User: The target is a DUF1643 domain-containing protein from Pseudomonadota.

Target sequence: MEDLLGRSSGAKFSSCGSYRYRLWRRWDASRPTLAFLMLNPSVAGETDDDATVTRCIARAAKGGYGALEVVNLFALVSTDPQALYAPGIDPIGPENDQAITEVARSCETLVCAWSPHARHLGREAHVLGLLDQLGVVPHVLVINKDGTPRHPLYVGYSVTPVPWAHQAA

Starting minibinder: SLPPSQYVFTEGEREALRKDAAAFIKEQTGKGKNFRQTWLMWVDMYLVKHGKSDEDPVYNALYDIFDDVWEEQ

Co-folded model of the target and the binder:
């Protein structure tokens, strides 16, 4: 719900609660959106997970943005990345590509941040291909030694997003 | 634009930081702390001790040391 000052806060879950497709925070409607595309959401409502969102908000505010959007390669809510591999479970979620598309089209800058788990089910390649089709250039903060884009909790605020040259070799 | 300048520790500074990180990780994991909790405490202690903030480029260099030591444990 957006208030009179254009501030809003929310998240879009599946009806069963197993998937979180989007999380958003807006504090200045006159400024653009910074989006993060991460691996998967952690358990909703836990304080430790608020540390990630808190850091993303601070980085967005310091960078001149007025809103944060969070989307994920896998919409399945879990604190354990091994849950993404559980047999008989769809870790992606049926509405997740649409959520990524909507956020990618509306944000000023889309920052990727994940681990090698992103390669599960070919997900990294699929989503990067989706972004290419949309004409959206993915950004990163820092590239880890293993070639993956580093999570914002492990990157200082002095780092601003840069375009990601993800097709090397 | 280019990536931010990497902070470079001397060989002696790096070795001292590795020993400090190893001891801290052992202590905190013995208390049930996870990677994220331990990192955030360790980096904050360094920043406070050296009068630096998390806007300082040293943040990334500290993470590289901490992550390497964690993997070795």
């Amino acid at each position: 719900m957006e208030d009179l000052l254009g501030r809003s806060s929310g998240a879009k879950f599946s009806s069963c609660g197993s998937y979180r497709y989007r999380l958003w925070r807006r504090w200045d409607a006159s400024r653009p959106t910074l989006a993060f595309l991460m691996l998967n959401p952690s358990v909703a409502g836990e304080t430790d997970d608020d540390a990630t969102v808190t850091r993303c908000i601070a980085r967005a505010a310091k960078g001149g943005y007025g809103a944060l959007e969070v989307v994920n390669l896998f919409a399945l809510v879990s604190t354990d990345p091994q849950a993404l591999y559980a047999p008989g479970i769809d870790p992606i979620g049926p509405e997740n590509d649409q959520a990524i598309t909507e956020v990618a089209r509306s944000c000023e800058t889309l920052v990727c941040a994940w681990s090698p788990h992103a390669r599960h089910l070919g997900r990294e390649a699929h989503v990067l291909g989706l972004l290419d089709q949309l004409g959206v250039v993915p950004h990163v903060l820092v590239i880890n030694k293993d070639g993956t884009p580093r999570h914002p909790l492990y990157v200082g605020y002095s780092v601003t997003p840069v375009p990601w040259a993800h097709q090397a070799a | 634009s280019l990536p931010p300048s990497q902070y470079v520790f001397t060989e002696g500074e790096r070795e001292a930081l590795r020993k400090d990180a190893a001891a801290f990780i052992k202590e905190q994991t013995g208390k049930g702390k996870n990677f994220r909790q331990t990192w955030l405490m360790w980096v904050d202690m360094y920043l406070v001790k050296h009068g630096k903030s998390d806007e300082d480029p040293v943040y990334n260099a500290l993470y590289d040391i901490f992550d390497d030591v964690w993997e070795e444990q």

Advisor: All structures and effects discussed here come from computation, not experiment.

User: Can you tell me whether W39H with P57V damages the starting binder's interface?

Advisor: Yes, binding likely suffers badly, and the starting design remains the baseline. The binder's Trp39 lies against target Tyr154 and hydrogen-bonds to the Leu153 backbone, while binder Pro57 only grazes target Ser158. The new design cannot be placed reliably on the target. Histidine may be too small to replace tryptophan, but the changes are not tested separately.

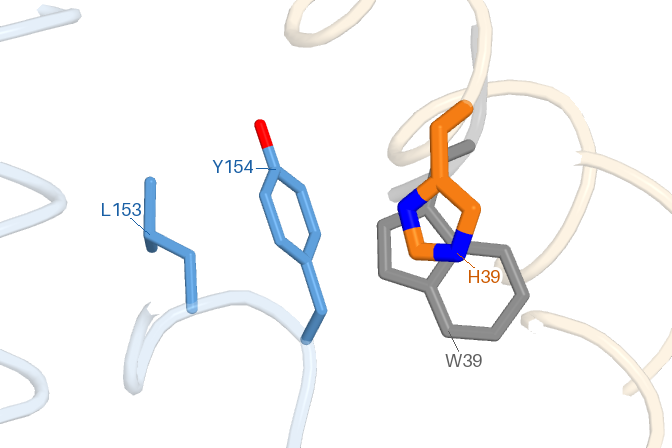
W39H is shown by target Leu153 and Tyr154, with the old side chain gray, the new one orange and target residues blue. The close-ups each come from a single predicted structure, whose polar contacts are dashed; a bond that most other predictions lack is treated as absent in the text.

User: Classify the effect of F35M, R36F and E55D on binding as increased, decreased or unchanged.

Advisor: Decreased sharply, in the prediction. Binder Met35 barely reaches target Tyr154, which Phe35 rests against. Binder Phe36 keeps contact with target Leu153 and adds Asp48. In the binder's loop, the shorter Asp55 still touches target Tyr157 but loses the salt bridge to Lys62. The lost aromatic packing and charge pairing could both matter.

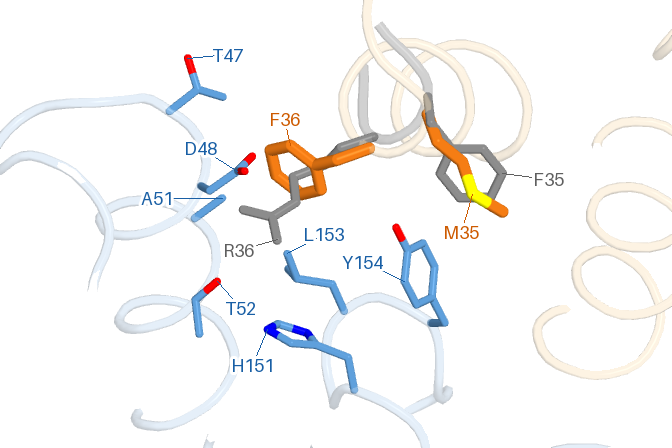
R36F and F35M are shown with target residues including Asp48, Leu153 and Tyr154.

User: What's the likely effect of Y59W with D64G?

Advisor: Likely a large loss in binding. Binder Tyr59 hydrogen-bonds to the target's Leu153 backbone and lies across Tyr154, Val155 and Gly156. Tryptophan reaches target Arg55 but gives up that bond and the Tyr154 contact. Glycine removes binder Asp64's salt bridge to target Arg150 and may loosen the fourth helix. The backbone hydrogen bond between binder Asp54 and target Tyr157 also disappears.

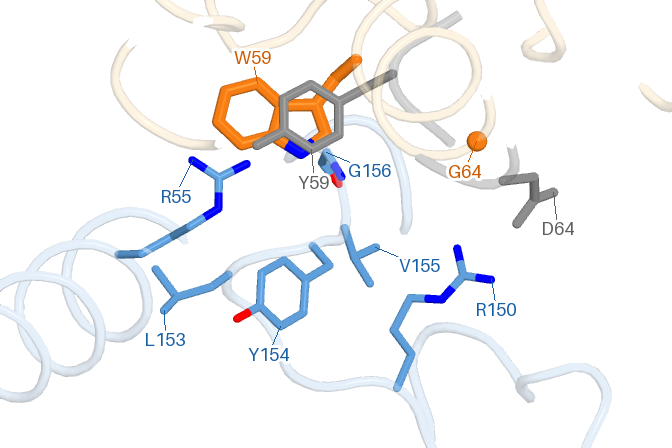
Y59W and D64G are shown with target Arg55, Arg150 and Leu153 through Gly156.

User: What's the binding outcome of D56T with Y63R?

Advisor: A large predicted reduction, with no dependable bound structure. Binder Asp56, in the loop, has no lasting target contact, whereas binder Tyr63 sits against target Arg150 and Tyr154. Arginine would replace that ring with a positive charge beside another, a plausible cause, though D56T may contribute.

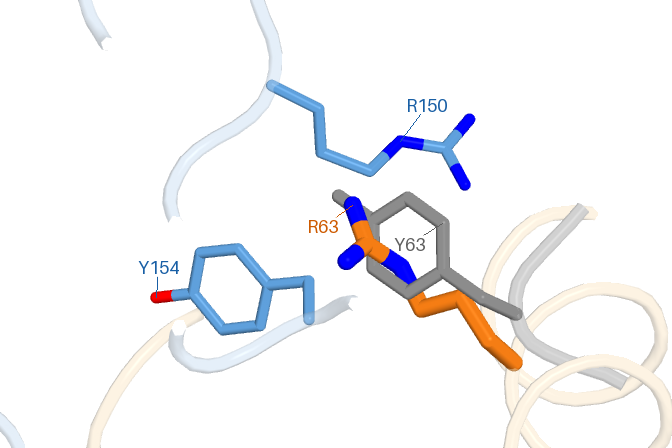
Y63R is shown beside target Arg150 and Tyr154.

User: Does R36Q with D64E damage the interface?

Advisor: No, it likely benefits binding, and this design becomes the baseline. Binder Gln36 touches target Leu153 as arginine does, and binder Glu64 preserves the salt bridge to target Arg150. The binder's Leu40, a turn along the third helix from Gln36, now meets target Leu153 too. Better coverage of that hydrophobic side chain may explain the gain, but neither change can take sole credit.

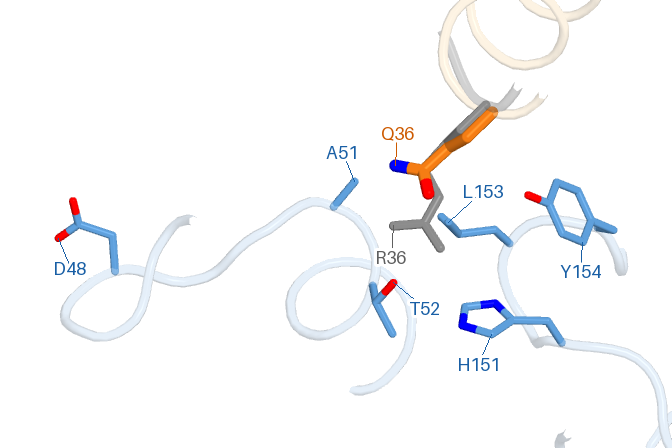
R36Q is shown with target residues including Asp48, His151 and Leu153.

User: Is binding increased, decreased or unchanged by G12S, E13Q and N60D?

Advisor: Increased, by prediction, so all three join the baseline. Positions 12 and 13, in the binder's second helix, make no stable target contact before or after. Binder Asp60 hydrogen-bonds to the target's Gly156 backbone just as Asn60 does, while binder Asp54 loses its backbone bond to target Tyr157. These contacts do not explain the improvement.

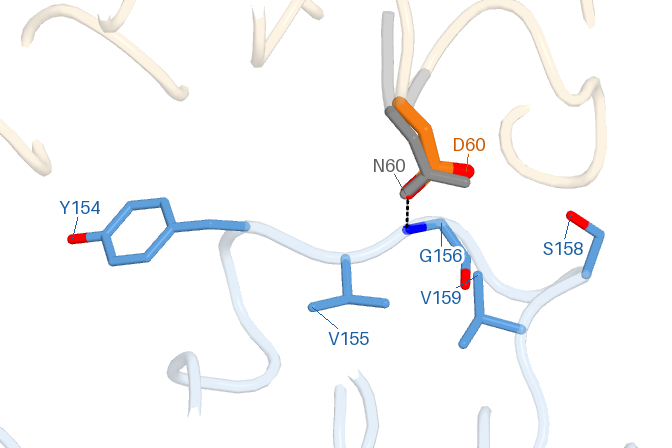
N60D is shown near target Tyr154, Val155, Gly156, Ser158 and Val159.

User: What effect is expected from Y59L with Y63W?

Advisor: Likely a severe loss in binding, and no convincing complex emerges. In the baseline, both binder tyrosines press against target Tyr154 from the fourth helix. Leucine lacks Tyr59's ring and the hydroxyl suited to bonding with the target's Leu153 backbone, while tryptophan adds bulk near target Arg150. Either could upset the fit.

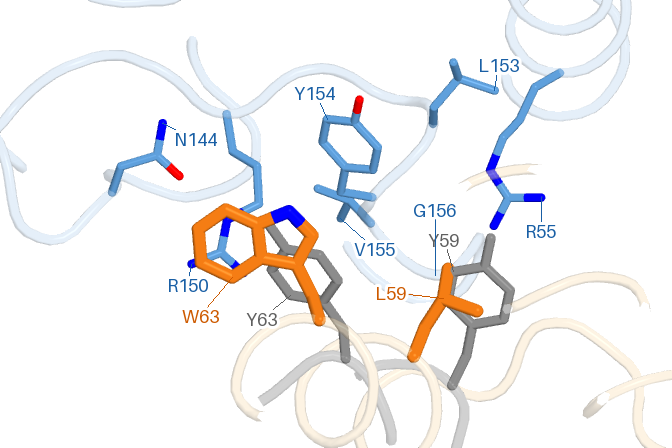
Y59L and Y63W are shown with target residues including Arg55, Arg150, Leu153 and Tyr154.

User: How does binding come out with D54E and E55D?

Advisor: No meaningful shift is predicted, so the baseline stays. Binder Asp54 only rests against target Tyr157 at this stage. The longer Glu54 adds hydrogen bonding to it, including between backbones, and a salt bridge to target Arg55. Binder Asp55 keeps the salt bridge to target Lys62 but loses Glu55's packing against Lys62 and Tyr157. The gains and losses may cancel.

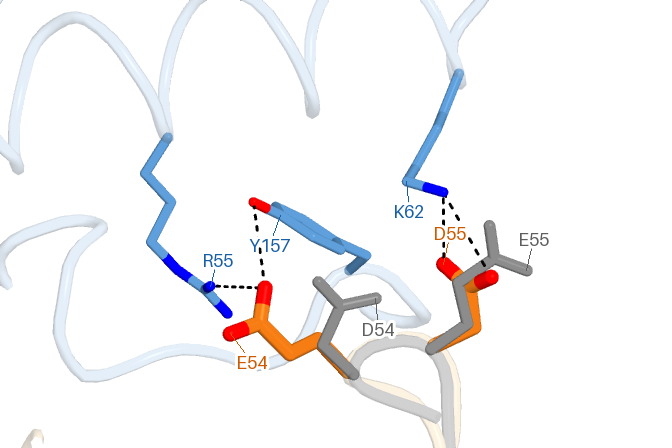
D54E and E55D are shown with target Arg55, Lys62 and Tyr157.

User: Would E55R with Y63W harm the interface?

Advisor: Yes, binding likely suffers. Binder Glu55 pairs with target Lys62, and arginine puts a like charge beside that lysine while losing contact with target Tyr157. Binder Trp63 retains the tyrosine's contacts with target Arg150 and Tyr154. Repulsion is the more evident explanation, although the larger ring may carry its own cost.

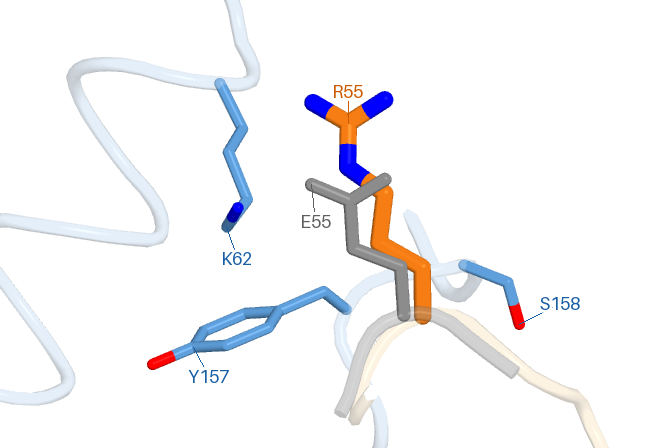
E55R is shown near target Lys62, Tyr157 and Ser158.

User: How would you classify binding after A21M and D60N?

Advisor: Greatly decreased, according to the prediction. Binder position 21, in the second helix, has no persistent target contact with either side chain. Binder Asn60 keeps the hydrogen bond to target Gly156, and binder Asp54 regains its backbone bond to target Tyr157, so the contacts leave the loss unexplained. Charged aspartate may accept a backbone hydrogen bond more strongly, or methionine may disturb the binder's fold.

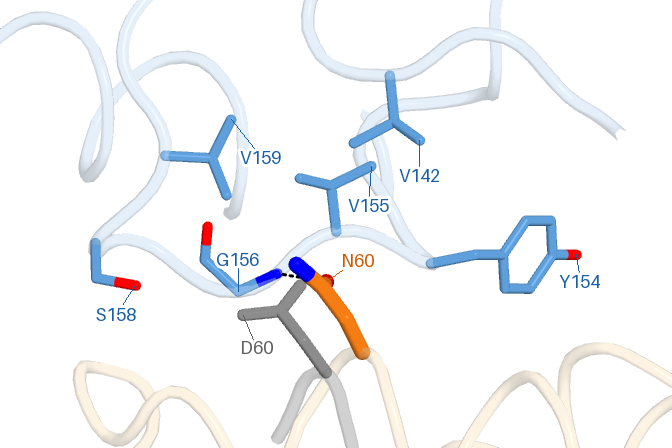
D60N is shown with target residues including Val155, Gly156 and Ser158.

User: What are E27A and W42Y likely to do?

Advisor: They likely bring a gain in binding, and both enter the baseline. Neither position, in the binder's second and third helices respectively, holds a target contact before or after. Elsewhere, binder Asp54 gains a salt bridge to target Lys62. The effect may be indirect, perhaps through how the helices settle and present the loop.

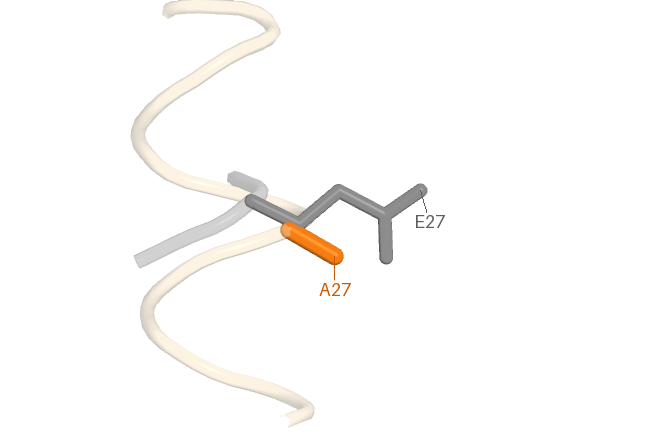
E27A is shown with no target residue near enough to draw.

User: What's the outcome for binding of F35V with Y63S?

Advisor: A steep predicted reduction. Binder Val35 hardly reaches target Tyr154, where Phe35 packs. Binder Ser63 still touches Tyr154 and makes backbone-mediated hydrogen bonds with it and target Arg150, but loses the ring's packing against Arg150. Binder Asp67 gains a salt bridge to that arginine as binder Asp54 loses its bridge to target Lys62. New polar contacts apparently cannot replace the aromatic surface.

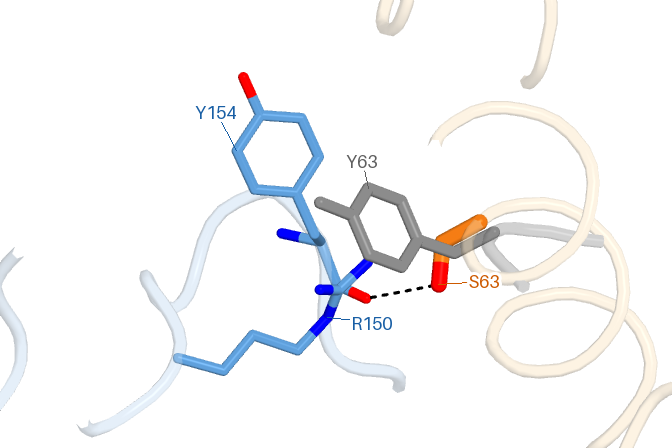
Y63S is shown next to target Arg150 and Tyr154.

User: Can you tell me whether P57F with D60E hurts the interface?

Advisor: Yes, binding likely suffers greatly. Binder Phe57, like proline, only brushes target Ser158, and binder Glu60 still bonds to the target's Gly156 backbone. Binder Asp54 switches its salt bridge from target Lys62 to Arg55. Little here accounts for so large a drop. Glutamate may be too long, or proline may help shape the start of the fourth helix.

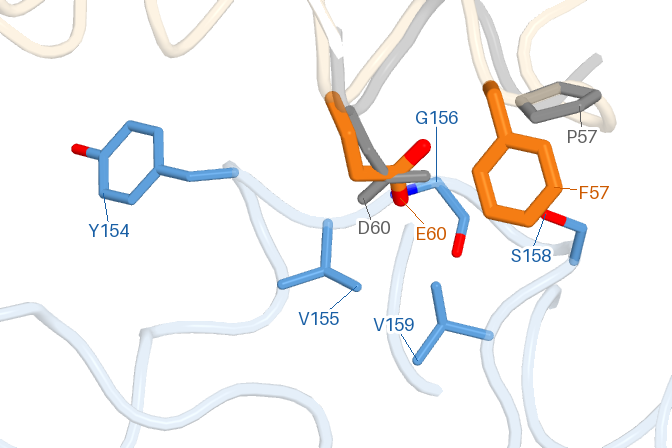
D60E and P57F are shown with target residues including Gly156, Ser158 and Val159.

User: Classify binding with D54W and E55D as increased, decreased or unchanged.

Advisor: Decreased, as modelled. Binder Trp54 spreads over target Arg55, Leu153 and Tyr157 and forms a backbone bond with Tyr157, but forfeits Asp54's salt bridge to target Lys62. Binder Asp55 keeps its own bridge to that lysine without packing against it, and binder Tyr59 loses contact with target Arg55. The added bulk seems not to repay these losses.

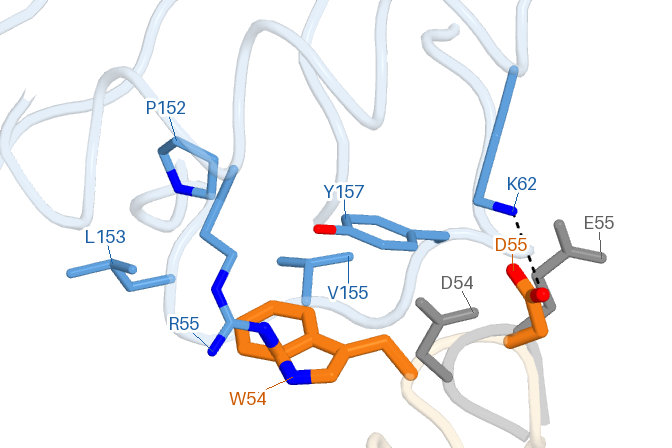
D54W and E55D are shown with target residues including Arg55, Lys62, Leu153 and Tyr157.

User: What's the likely effect of Q36K with D60N?

Advisor: Likely a loss in binding. Binder Lys36 still touches target Leu153, and binder Asn60 still bonds to target Gly156, but binder Leu40 comes away from Leu153. Binder Asp54 trades target Lys62 for Arg55 and recovers its backbone bond to Tyr157. Both designs that restore Asn60 fare worse, which suggests a preference for aspartate without isolating it.

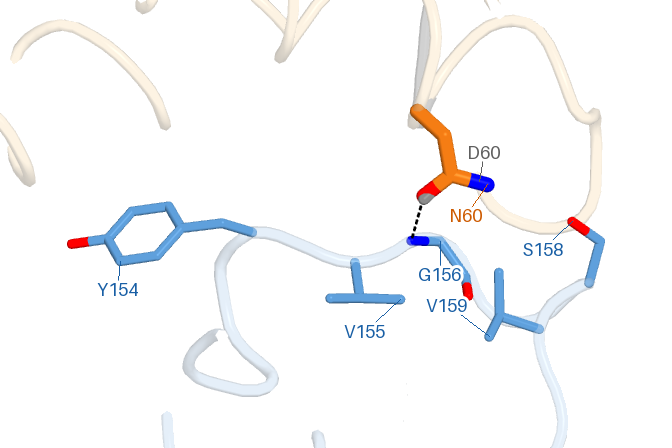
D60N is shown beside target Tyr154, Val155, Gly156, Ser158 and Val159.

User: What happens to binding with L40K and E55M?

Advisor: A large reduction is expected. Binder Lys40 loses the leucine's hydrophobic contact with target Leu153. Binder Met55 lies against target Lys62 and Tyr157 but cannot form Glu55's salt bridge. The design puts a charge at a greasy contact and removes one from an ion pair, and both mismatches may contribute.

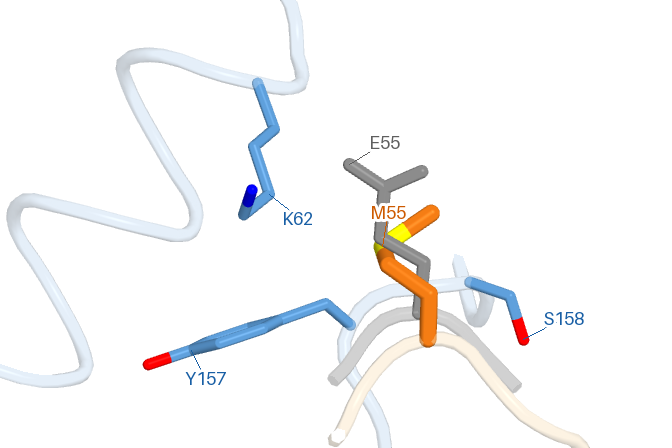
E55M is shown with target Lys62, Tyr157 and Ser158.

User: Do W39N and D60A damage the interface?

Advisor: Yes, binding likely suffers heavily, and the binder's placement becomes uncertain. Asparagine cannot supply binder Trp39's broad face against target Tyr154 and may not reach the Leu153 backbone. Alanine has no side-chain group to replace binder Asp60's bond to target Gly156. Either loss could unseat the binder.

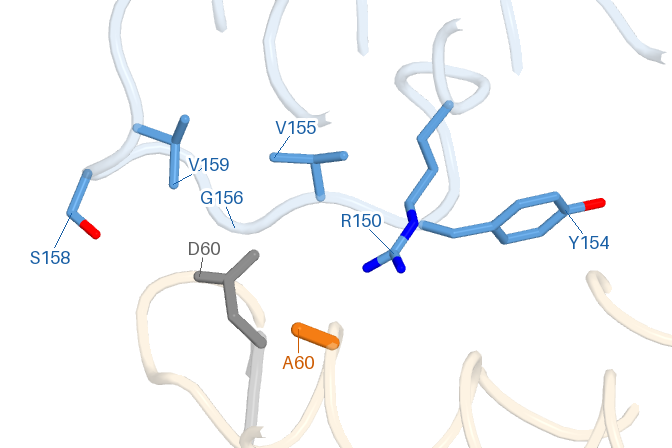
D60A is shown with target residues including Arg150, Tyr154 and Gly156.

User: Is binding increased, decreased or unchanged with F35W, Y59N and Y63L?

Advisor: Decreased by a wide margin in the prediction, which yields no trustworthy bound arrangement. The binder's Phe35, Tyr59 and Tyr63 all meet target Tyr154 in the baseline. Enlarging the first and removing the other rings probably dismantles that cluster, though each change's share is unknown.

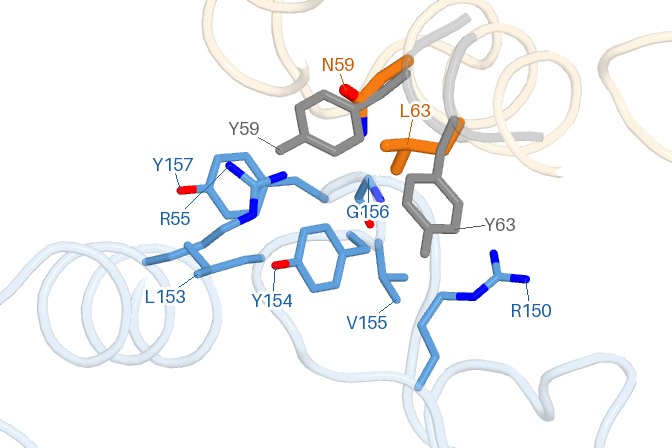
Y59N and Y63L are overlaid on the baseline's pose, with target Arg55, Arg150 and Leu153 through Tyr157.

User: Which design is best overall, and what does this target want from a binder?

Advisor: The best carries G12S, E13Q, E27A, R36Q, W42Y, N60D and D64E. Its interface is confidently modelled, and its predicted binding is far better than the starting design's.

Final sequence: SLPPSQYVFTESQREALRKDAAAFIKAQTGKGKNFQQTWLMYVDMYLVKHGKSDEDPVYDALYEIFDDVWEEQ

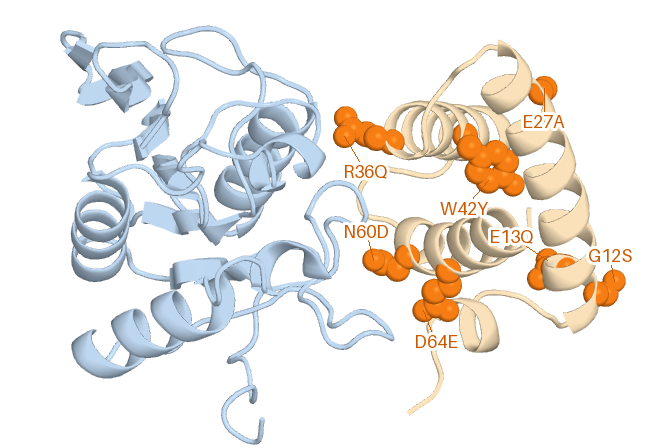
The whole final complex is shown with the target pale blue, the binder pale orange and side chains that differ from the start as orange spheres.

The predictions favor an aromatic cluster around Tyr154 in the target's loop, supplied by binder Phe35, Trp39, Tyr59 and Tyr63. Trp39 and Tyr59 also hydrogen-bond to the backbone of target Leu153, against which binder Gln36 and the hydrophobic Leu40 rest. At binder position 60, a short acidic side chain appears to suit the target's Gly156 backbone best.

Around that core, they favor acids facing the target's positive charges: binder Asp54 and Glu55 with target Lys62, and binder Asp68 with target Lys145. Binder Glu64 pairs with target Arg150 when introduced, but that pairing is not among the final contacts.

They disfavor designs that shrink the aromatic residues, put a charge at binder position 40, or remove or reverse the charge at binder position 55. Extra contacts alone do not assure better predicted binding. Because every design combines changes, these preferences for individual positions remain inferences.